Scientist: The target is a DUF1659 domain-containing protein from Clostridium: MINSTAMKSTLAIKYVAGQDEGGKDILKTQRLGSVKTAATDENMFLVAAALGSLLLNPSVEVRRENENLIVSE

The starting nanobody, numbered sequentially: QVQLVESGGGLVQAGDSLRLSCAASGLTFSKYLMGWFRQAPGREREFVASIIGNDDFTYGTDSVKGRFAISRDNAKNTMYLQMNSLKPEDTAVYYCAAVLLRRPTPRYAYWGQGTQVTVSS

Modelled complex:
Amino acid sequence: MINSTAMKSTLAIKYVAGQDEGGKDILKTQRLGSVKTAATDENMFLVAAALGSLLLNPSVEVRRENENLIVSE
Amino acid sequence: QVQLVESGGGLVQAGDSLRLSCAASGLTFSKYLMGWFRQAPGREREFVASIIGNDDFTYGTDSVKGRFAISRDNAKNTMYLQMNSLKPEDTAVYYCAAVLLRRPTPRYAYWGQGTQVTVSS
Repeated sequence: MINSTAMKSTLAIKYVAGQDEGGKDILKTQRLGSVKTAATDENMFLVAAALGSLLLNPSVEVRRENENLIVSE
Repeated sequence: QVQLVESGGGLVQAGDSLRLSCAASGLTFSKYLMGWFRQAPGREREFVASIIGNDDFTYGTDSVKGRFAISRDNAKNTMYLQMNSLKPEDTAVYYCAAVLLRRPTPRYAYWGQGTQVTVSS
């Protein structure tokens, strides 16, 4: 039987970091630490929104990146 | 009225440790994202670490991973940043901040006055 065990989650926040010389948005991604799977998607979204508000950088995309261990038992 | 007061900054040598404190009044940590930010001269303010008031998990930027640890004492309404293995590039004014977590968007951001951390080589 194949099993997958969640090992960690990372909050990835894509945000507008400025404009290039042509006026196009410069997008950057900030990753926030390993978060065990208990953190909810709602809490992760609110964290991203709060950080965007504090840094005056609107977030354009919020992702949870998961690392799983896959094994045959 | 919400107030955030940082303390614990100072001048230290590379490799030293410091612990910063952020004492909060007028708010209950469980409803806020609490965080540490820093700004070096001529640079943009950057995120260091945060903790959600009623969540057991912490969030932190990679540049300080393994060296800095955020924690809180809810009974004292105080957040801490333990800074180990300090480097000259950690020199900055360190700010604590609080954002009320509510749907649909966070509201009511508060900032402390800042505490200077200087790390000499």

Colleague: All structures and binding outcomes here come from computation, not measurement.

Scientist: The first step is p.Ile52Met/p.Phe57Gln in the binder's CDR2. Ile52 touches target Asn43 and Val47, and Phe57 lies against target Lys36, Ala38 and Ala39.

Colleague: The modelled interaction gets stronger, making this the working design. Met52 keeps the same partners, while Gln57 touches target Val35, Lys36 and Ala39 and hydrogen-bonds to the Lys36 backbone. An amide plausibly suits that loop, though either edit could be responsible.

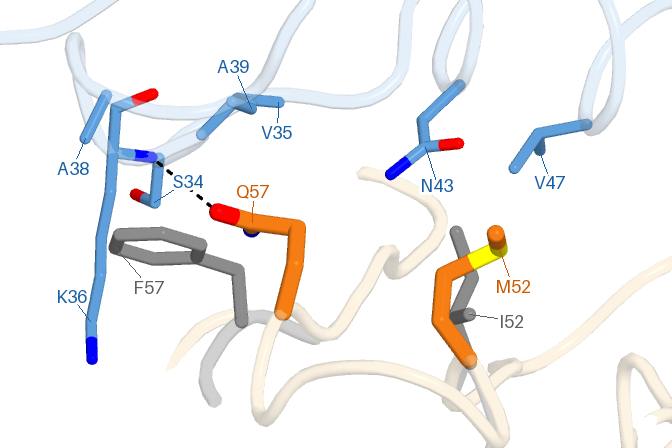
The p.Ile52Met/p.Phe57Gln edits near target Lys36, Asn43 and Val47, with old side chains gray, new ones orange and target residues blue. These views use one predicted model apiece and draw its polar contacts as dashes; some don't hold up in repeat predictions, and the text doesn't count them.

Scientist: What about p.Asp56Trp/p.Gln57Thr/p.Tyr59Ser? Asp56 grazes target Lys36, Gln57 bonds to its backbone, and Tyr59 rests on target Leu11, Leu32, Val35 and Val47.

Colleague: Those weaken the modelled interaction and are dropped. No reliable arrangement emerges. Serine probably cannot cover the hydrophobic patch under Tyr59, but the edits aren't separated.

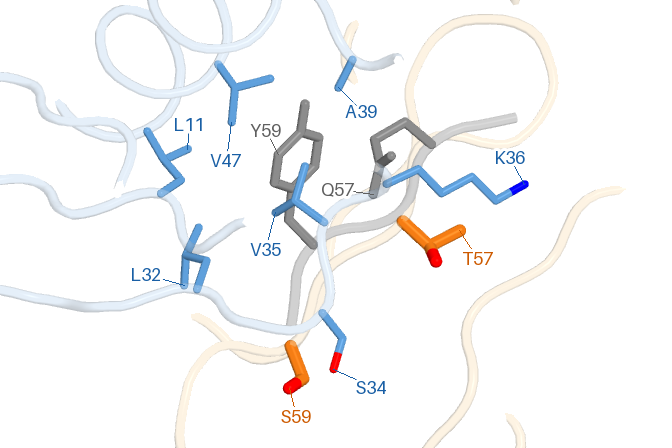
The p.Gln57Thr/p.Tyr59Ser edits, overlaid on the earlier pose, near target Leu11, Leu32 and Lys36.

Scientist: In CDR3, Leu101 only brushes target Leu46. What does p.Leu101Pro do?

Colleague: It strengthens the modelled interaction and joins the working design. Proline hardly touches Leu46 either, but binder Met52 now reaches that residue, and binder Pro106 meets target Ser53. Other contacts lapse, so the benefit may come from loop shape.

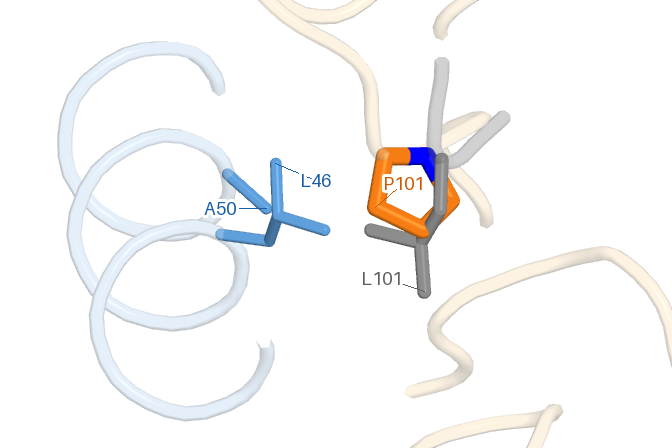
The p.Leu101Pro edit near target Leu46 and Ala50.

Scientist: Next is p.Leu33Phe/p.Val99Leu. CDR1's Leu33 contacts target Val47 and Ala50, and CDR3's Val99 contacts target Ala50 and Leu54.

Colleague: The modelled interaction gets much weaker, so neither stays. The binder has no dependable placement. Enlarging both side chains beside Ala50 may crowd the target helix.

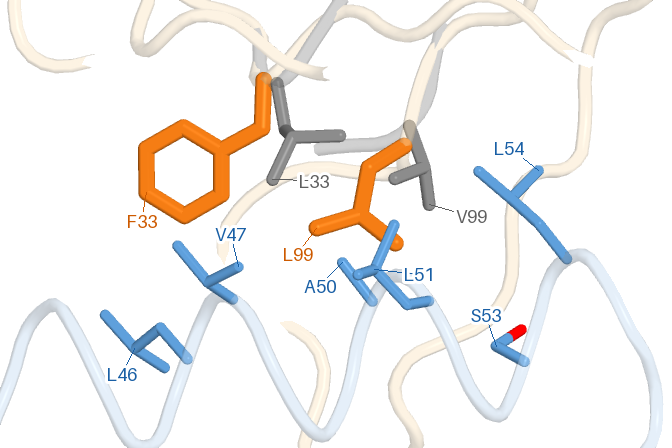
The p.Leu33Phe/p.Val99Leu edits, overlaid on the earlier pose, near target Val47, Ala50 and Leu54.

Scientist: And p.Ala98Tyr? This CDR3 alanine just skims target Leu54.

Colleague: Alanine stays, because the modelled interaction weakens. Tyrosine finds no lasting partner, binder Ala97 leaves target Leu54, and binder Arg103 loses its salt bridge to target Glu42. The bulky ring may displace the loop.

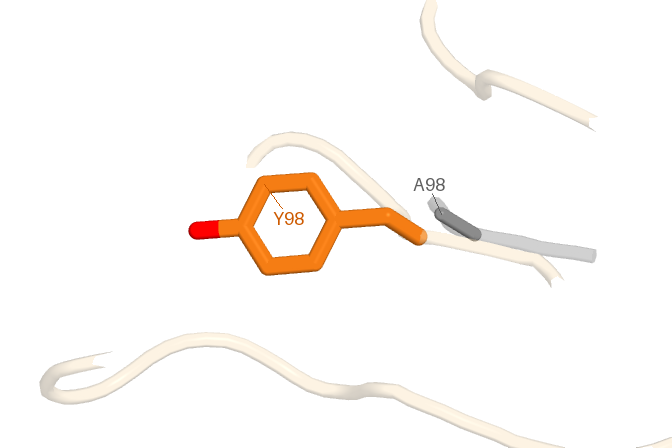
The p.Ala98Tyr edit, with no target residue close enough to draw.

Scientist: How about p.Tyr59Phe/p.Ala97Ser? Tyr59 covers its hydrophobic patch, and Ala97 sits against target Leu54.

Colleague: A weaker modelled interaction results, and both are discarded. Phe59 trades target Val35 for Ser34 and Met44, Ser97 scarcely reaches Leu54, and binder Met52 leaves target Leu46 and Val47. Removing one hydroxyl or adding the other could disturb the packing.

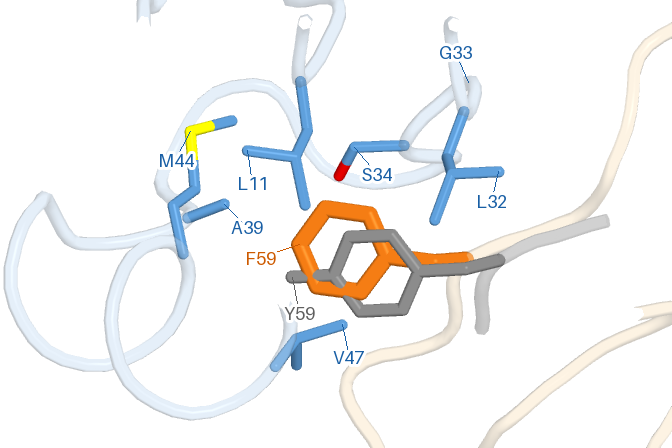
The p.Tyr59Phe edit near target Leu11, Leu32, Met44 and Val47.

Scientist: Consider p.Asp55Pro/p.Tyr59Asn/p.Val99Ile. CDR2's Asp55 hydrogen-bonds to target Asn43, Tyr59 occupies the same patch, and Val99 touches target Ala50 and Leu54.

Colleague: The modelled interaction weakens sharply, leaving the working design unchanged. No trustworthy complex forms. Proline lacks Asp55's bonding group and asparagine is a poor match for leucines and valines, though blame can't be assigned.

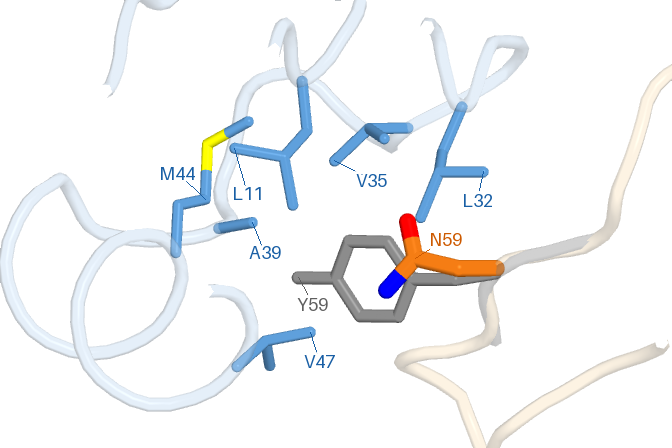
The p.Tyr59Asn edit, overlaid on the earlier pose, near target Leu11, Leu32 and Val35.

Scientist: Then p.Gln57Leu/p.Pro106Thr? Gln57 holds target Val35 and Lys36, while CDR3's Pro106 lies on target Ala49, Ala50 and Ser53.

Colleague: These make the modelled interaction far weaker and aren't kept. Leu57, whose side chain cannot hydrogen-bond, shifts to target Ala39 and Asn43, and Thr106 only grazes Ser53. Binder Asn54 and Asp55 also lose their bonds to Asn43, suggesting both loops become unsettled.

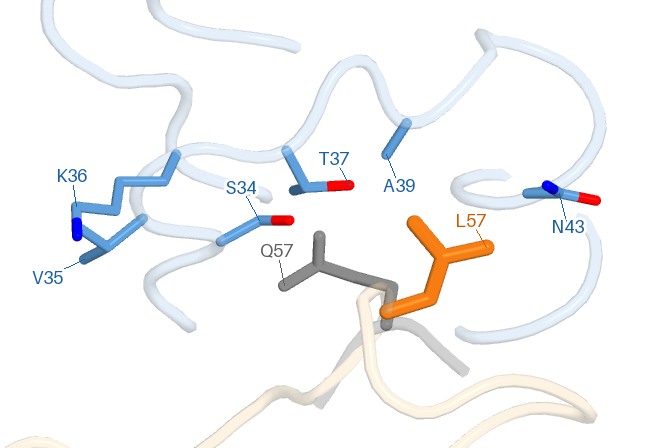
The p.Gln57Leu edit near target Lys36, Ala39 and Asn43.

Scientist: Now p.Leu33Phe/p.Pro101Tyr/p.Tyr108Asn. Leu33 touches target Val47 and Ala50, Pro101 brushes target Leu46, and CDR3's Tyr108 has no consistent partner.

Colleague: The modelled interaction grows stronger, and all three enter the working design. Phe33 extends to target Leu51 and Leu54, Tyr101 settles against Leu46, and Asn108 stays clear. Fuller coverage of the hydrophobic helix probably outweighs the loss of binder Gln57's hydrogen bond. Phe33's earlier setback may therefore reflect its pairing with Leu99.

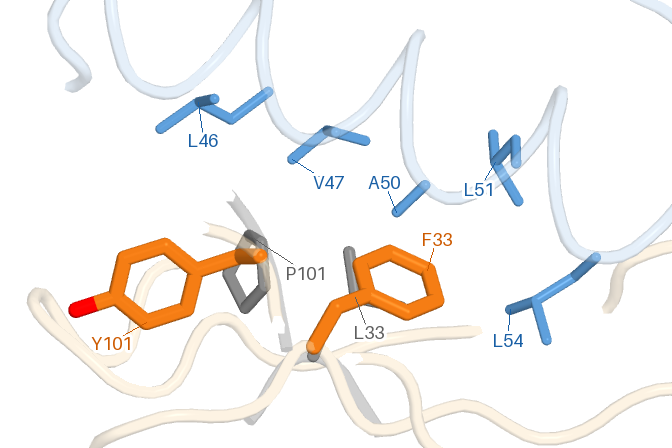
The p.Leu33Phe/p.Pro101Tyr edits near target Leu46, Leu51 and Leu54.

Scientist: What of p.Pro104Ile in CDR3? Pro104 contacts target Ala49 and Ala50, and its backbone bonds to target Ser53.

Colleague: The modelled interaction is essentially unchanged, so proline remains. Isoleucine adds target Leu46 but loses the Ser53 bond, perhaps an even trade.

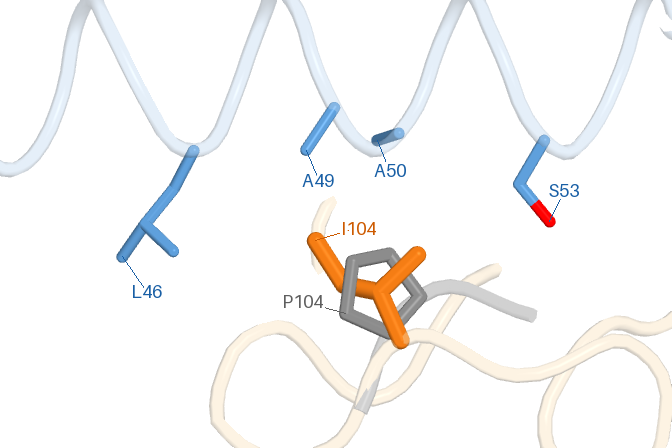
The p.Pro104Ile edit near target Leu46, Ala49 and Ser53.

Scientist: And p.Asp56Pro, where the aspartate now has no regular target contact?

Colleague: That gives a stronger modelled interaction and is carried forward. Proline has no steady partner either, but binder Gln57 regains its bond to target Lys36, and binder Met52 returns to target Leu46. Binder Asn54 and Asp55 lose their bonds to target Asn43. Proline may stiffen CDR2 in a useful shape.

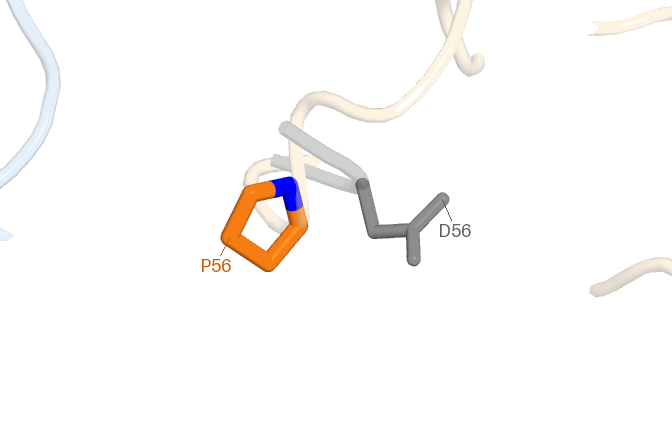
The p.Asp56Pro edit, with no target residue near enough to show.

Scientist: Take p.Asp55Tyr/p.Ala98Thr/p.Arg102Leu. Asp55 leans on target Asn43, while Ala98 and CDR3's Arg102 graze target Leu54 and Glu42, respectively.

Colleague: The modelled interaction becomes much weaker, and the set is dropped. Tyr55 hydrogen-bonds to Glu42, Thr98 still grazes Leu54, and Leu102 has no stable partner. Binder Met52 leaves Asn43 and binder Pro104 loses its bond to target Ser53, losses that may outweigh the new bond.

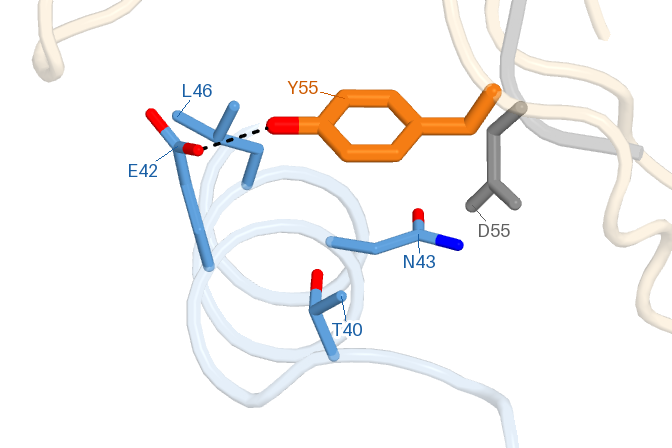
The p.Asp55Tyr edit near target Glu42 and Asn43.

Scientist: What happens with p.Gln57Leu/p.Tyr59Arg? Gln57 contacts target Val35, Ala39 and the Lys36 backbone; Tyr59 covers target Leu11, Leu32, Val35 and Val47.

Colleague: They greatly weaken the modelled interaction, so neither is retained. Leu57 only skims the target loop, and Arg59 abandons the patch for target Ser34. A charged side chain likely fits that oily surface poorly, and the Lys36 bond goes too.

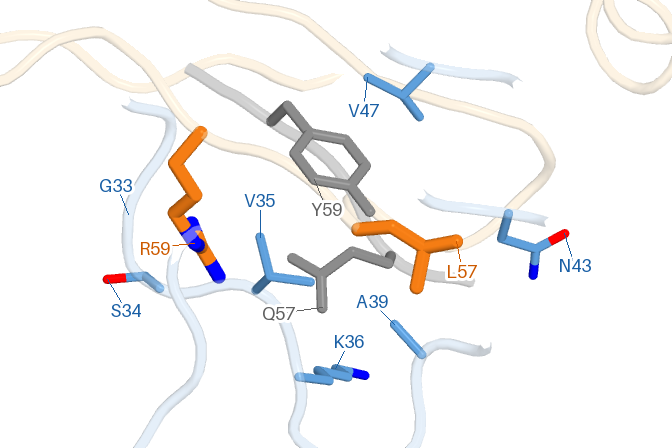
The p.Gln57Leu/p.Tyr59Arg edits near target Ser34, Val35 and Lys36.

Scientist: How does p.Ala109Trp fare? This CDR3 alanine lightly touches target Leu54.

Colleague: The modelled interaction is far weaker, and alanine stays. Tryptophan contacts target Ala50 and Leu54 and bonds to Ser53, but binder Phe33 and Ala97 lose Leu54, and binder Phe37 loses target Leu55. The large ring seems to wedge existing packing apart.

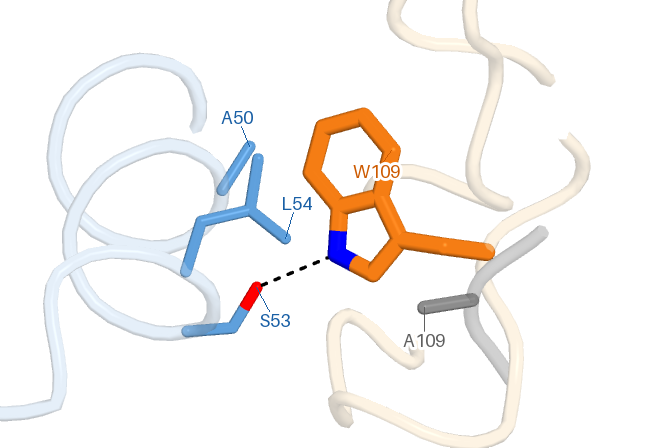
The p.Ala109Trp edit near target Ala50, Ser53 and Leu54.

Scientist: And p.Phe33Leu/p.Tyr59Lys/p.Pro106Tyr? Phe33 spans target Val47, Ala50, Leu51 and Leu54, Tyr59 covers its patch, and Pro106 now touches target Leu56.

Colleague: A much weaker modelled interaction rules these out. The binder's placement becomes uncertain. Shrinking residue 33, putting charge on the patch or reshaping CDR3 could each contribute.

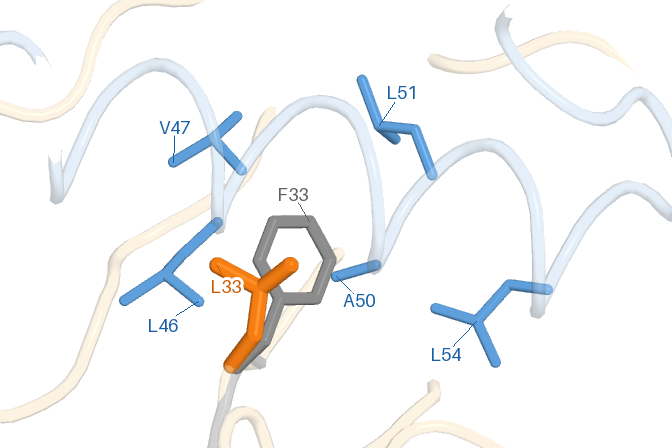
The p.Phe33Leu edit, overlaid on the earlier pose, near target Val47, Leu51 and Leu54.

Scientist: What about p.Asp55Asn, with Asp55 resting against target Asn43?

Colleague: It leaves the modelled interaction weaker, so aspartate stays. Asn55 hardly reaches Asn43 and binder Met52 loses it, although binder Tyr59 gains a bond to it. These contacts don't clearly explain why the charged residue is preferred.

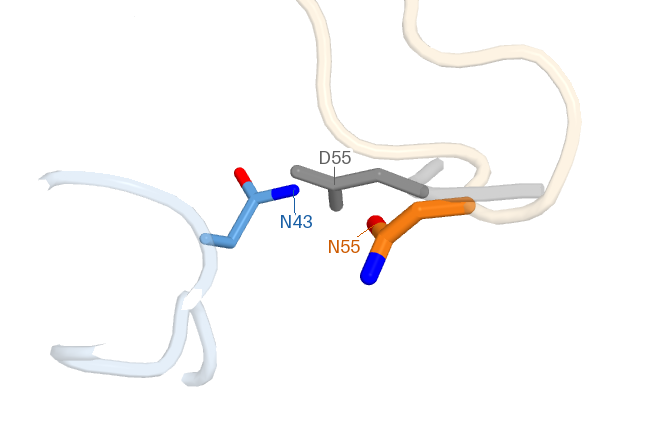
The p.Asp55Asn edit beside target Asn43.

Scientist: Which design comes out best overall?

Colleague: The working design, carrying p.Leu33Phe/p.Ile52Met/p.Asp56Pro/p.Phe57Gln/p.Leu101Tyr/p.Tyr108Asn. Its modelled interaction is far stronger than the starting design's, with a confidently predicted interface.

Its sequence is: QVQLVESGGGLVQAGDSLRLSCAASGLTFSKYFMGWFRQAPGREREFVASIMGNDPQTYGTDSVKGRFAISRDNAKNTMYLQMNSLKPEDTAVYYCAAVLYRRPTPRNAYWGQGTQVTVSS

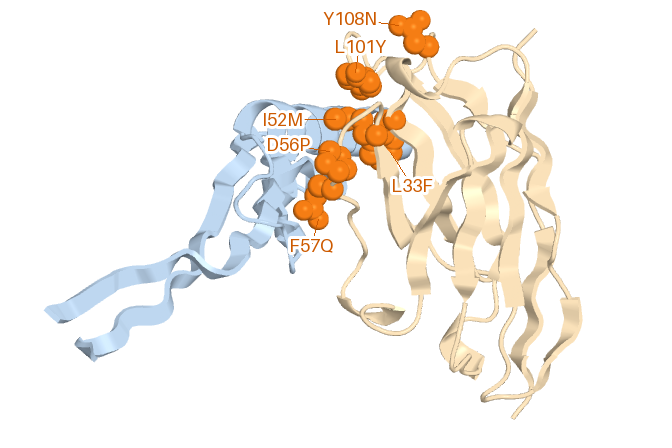
The final complex, with the target pale blue, the binder pale orange and side chains differing from the start as orange spheres.

Scientist: So what does this target want from a binder?

Colleague: The predictions favor hydrophobic coverage of the target's helical face from Leu46 to Leu55. The binder supplies aromatic Phe33 and Tyr101, flexible Met52 and compact Ala97 and Val99, supported by framework Phe37, Phe47 and Trp111. Binder Tyr59 covers the neighbouring patch of target Leu11, Leu32, Val35 and Val47. Every variant replacing it fares worse, though each includes other edits.

At the edges, they favor binder Gln57 bonding to the target's Lys36 backbone, Asp55 beside target Asn43 with Pro56 next to it, and the backbone of binder Pro104 and Thr105 bonding to target Ser53. They disfavor bulky residues at binder positions 98 and 109, probably small polar or charged ones at 59 and leucine at 57, and new contacts that displace the packing around target Leu54.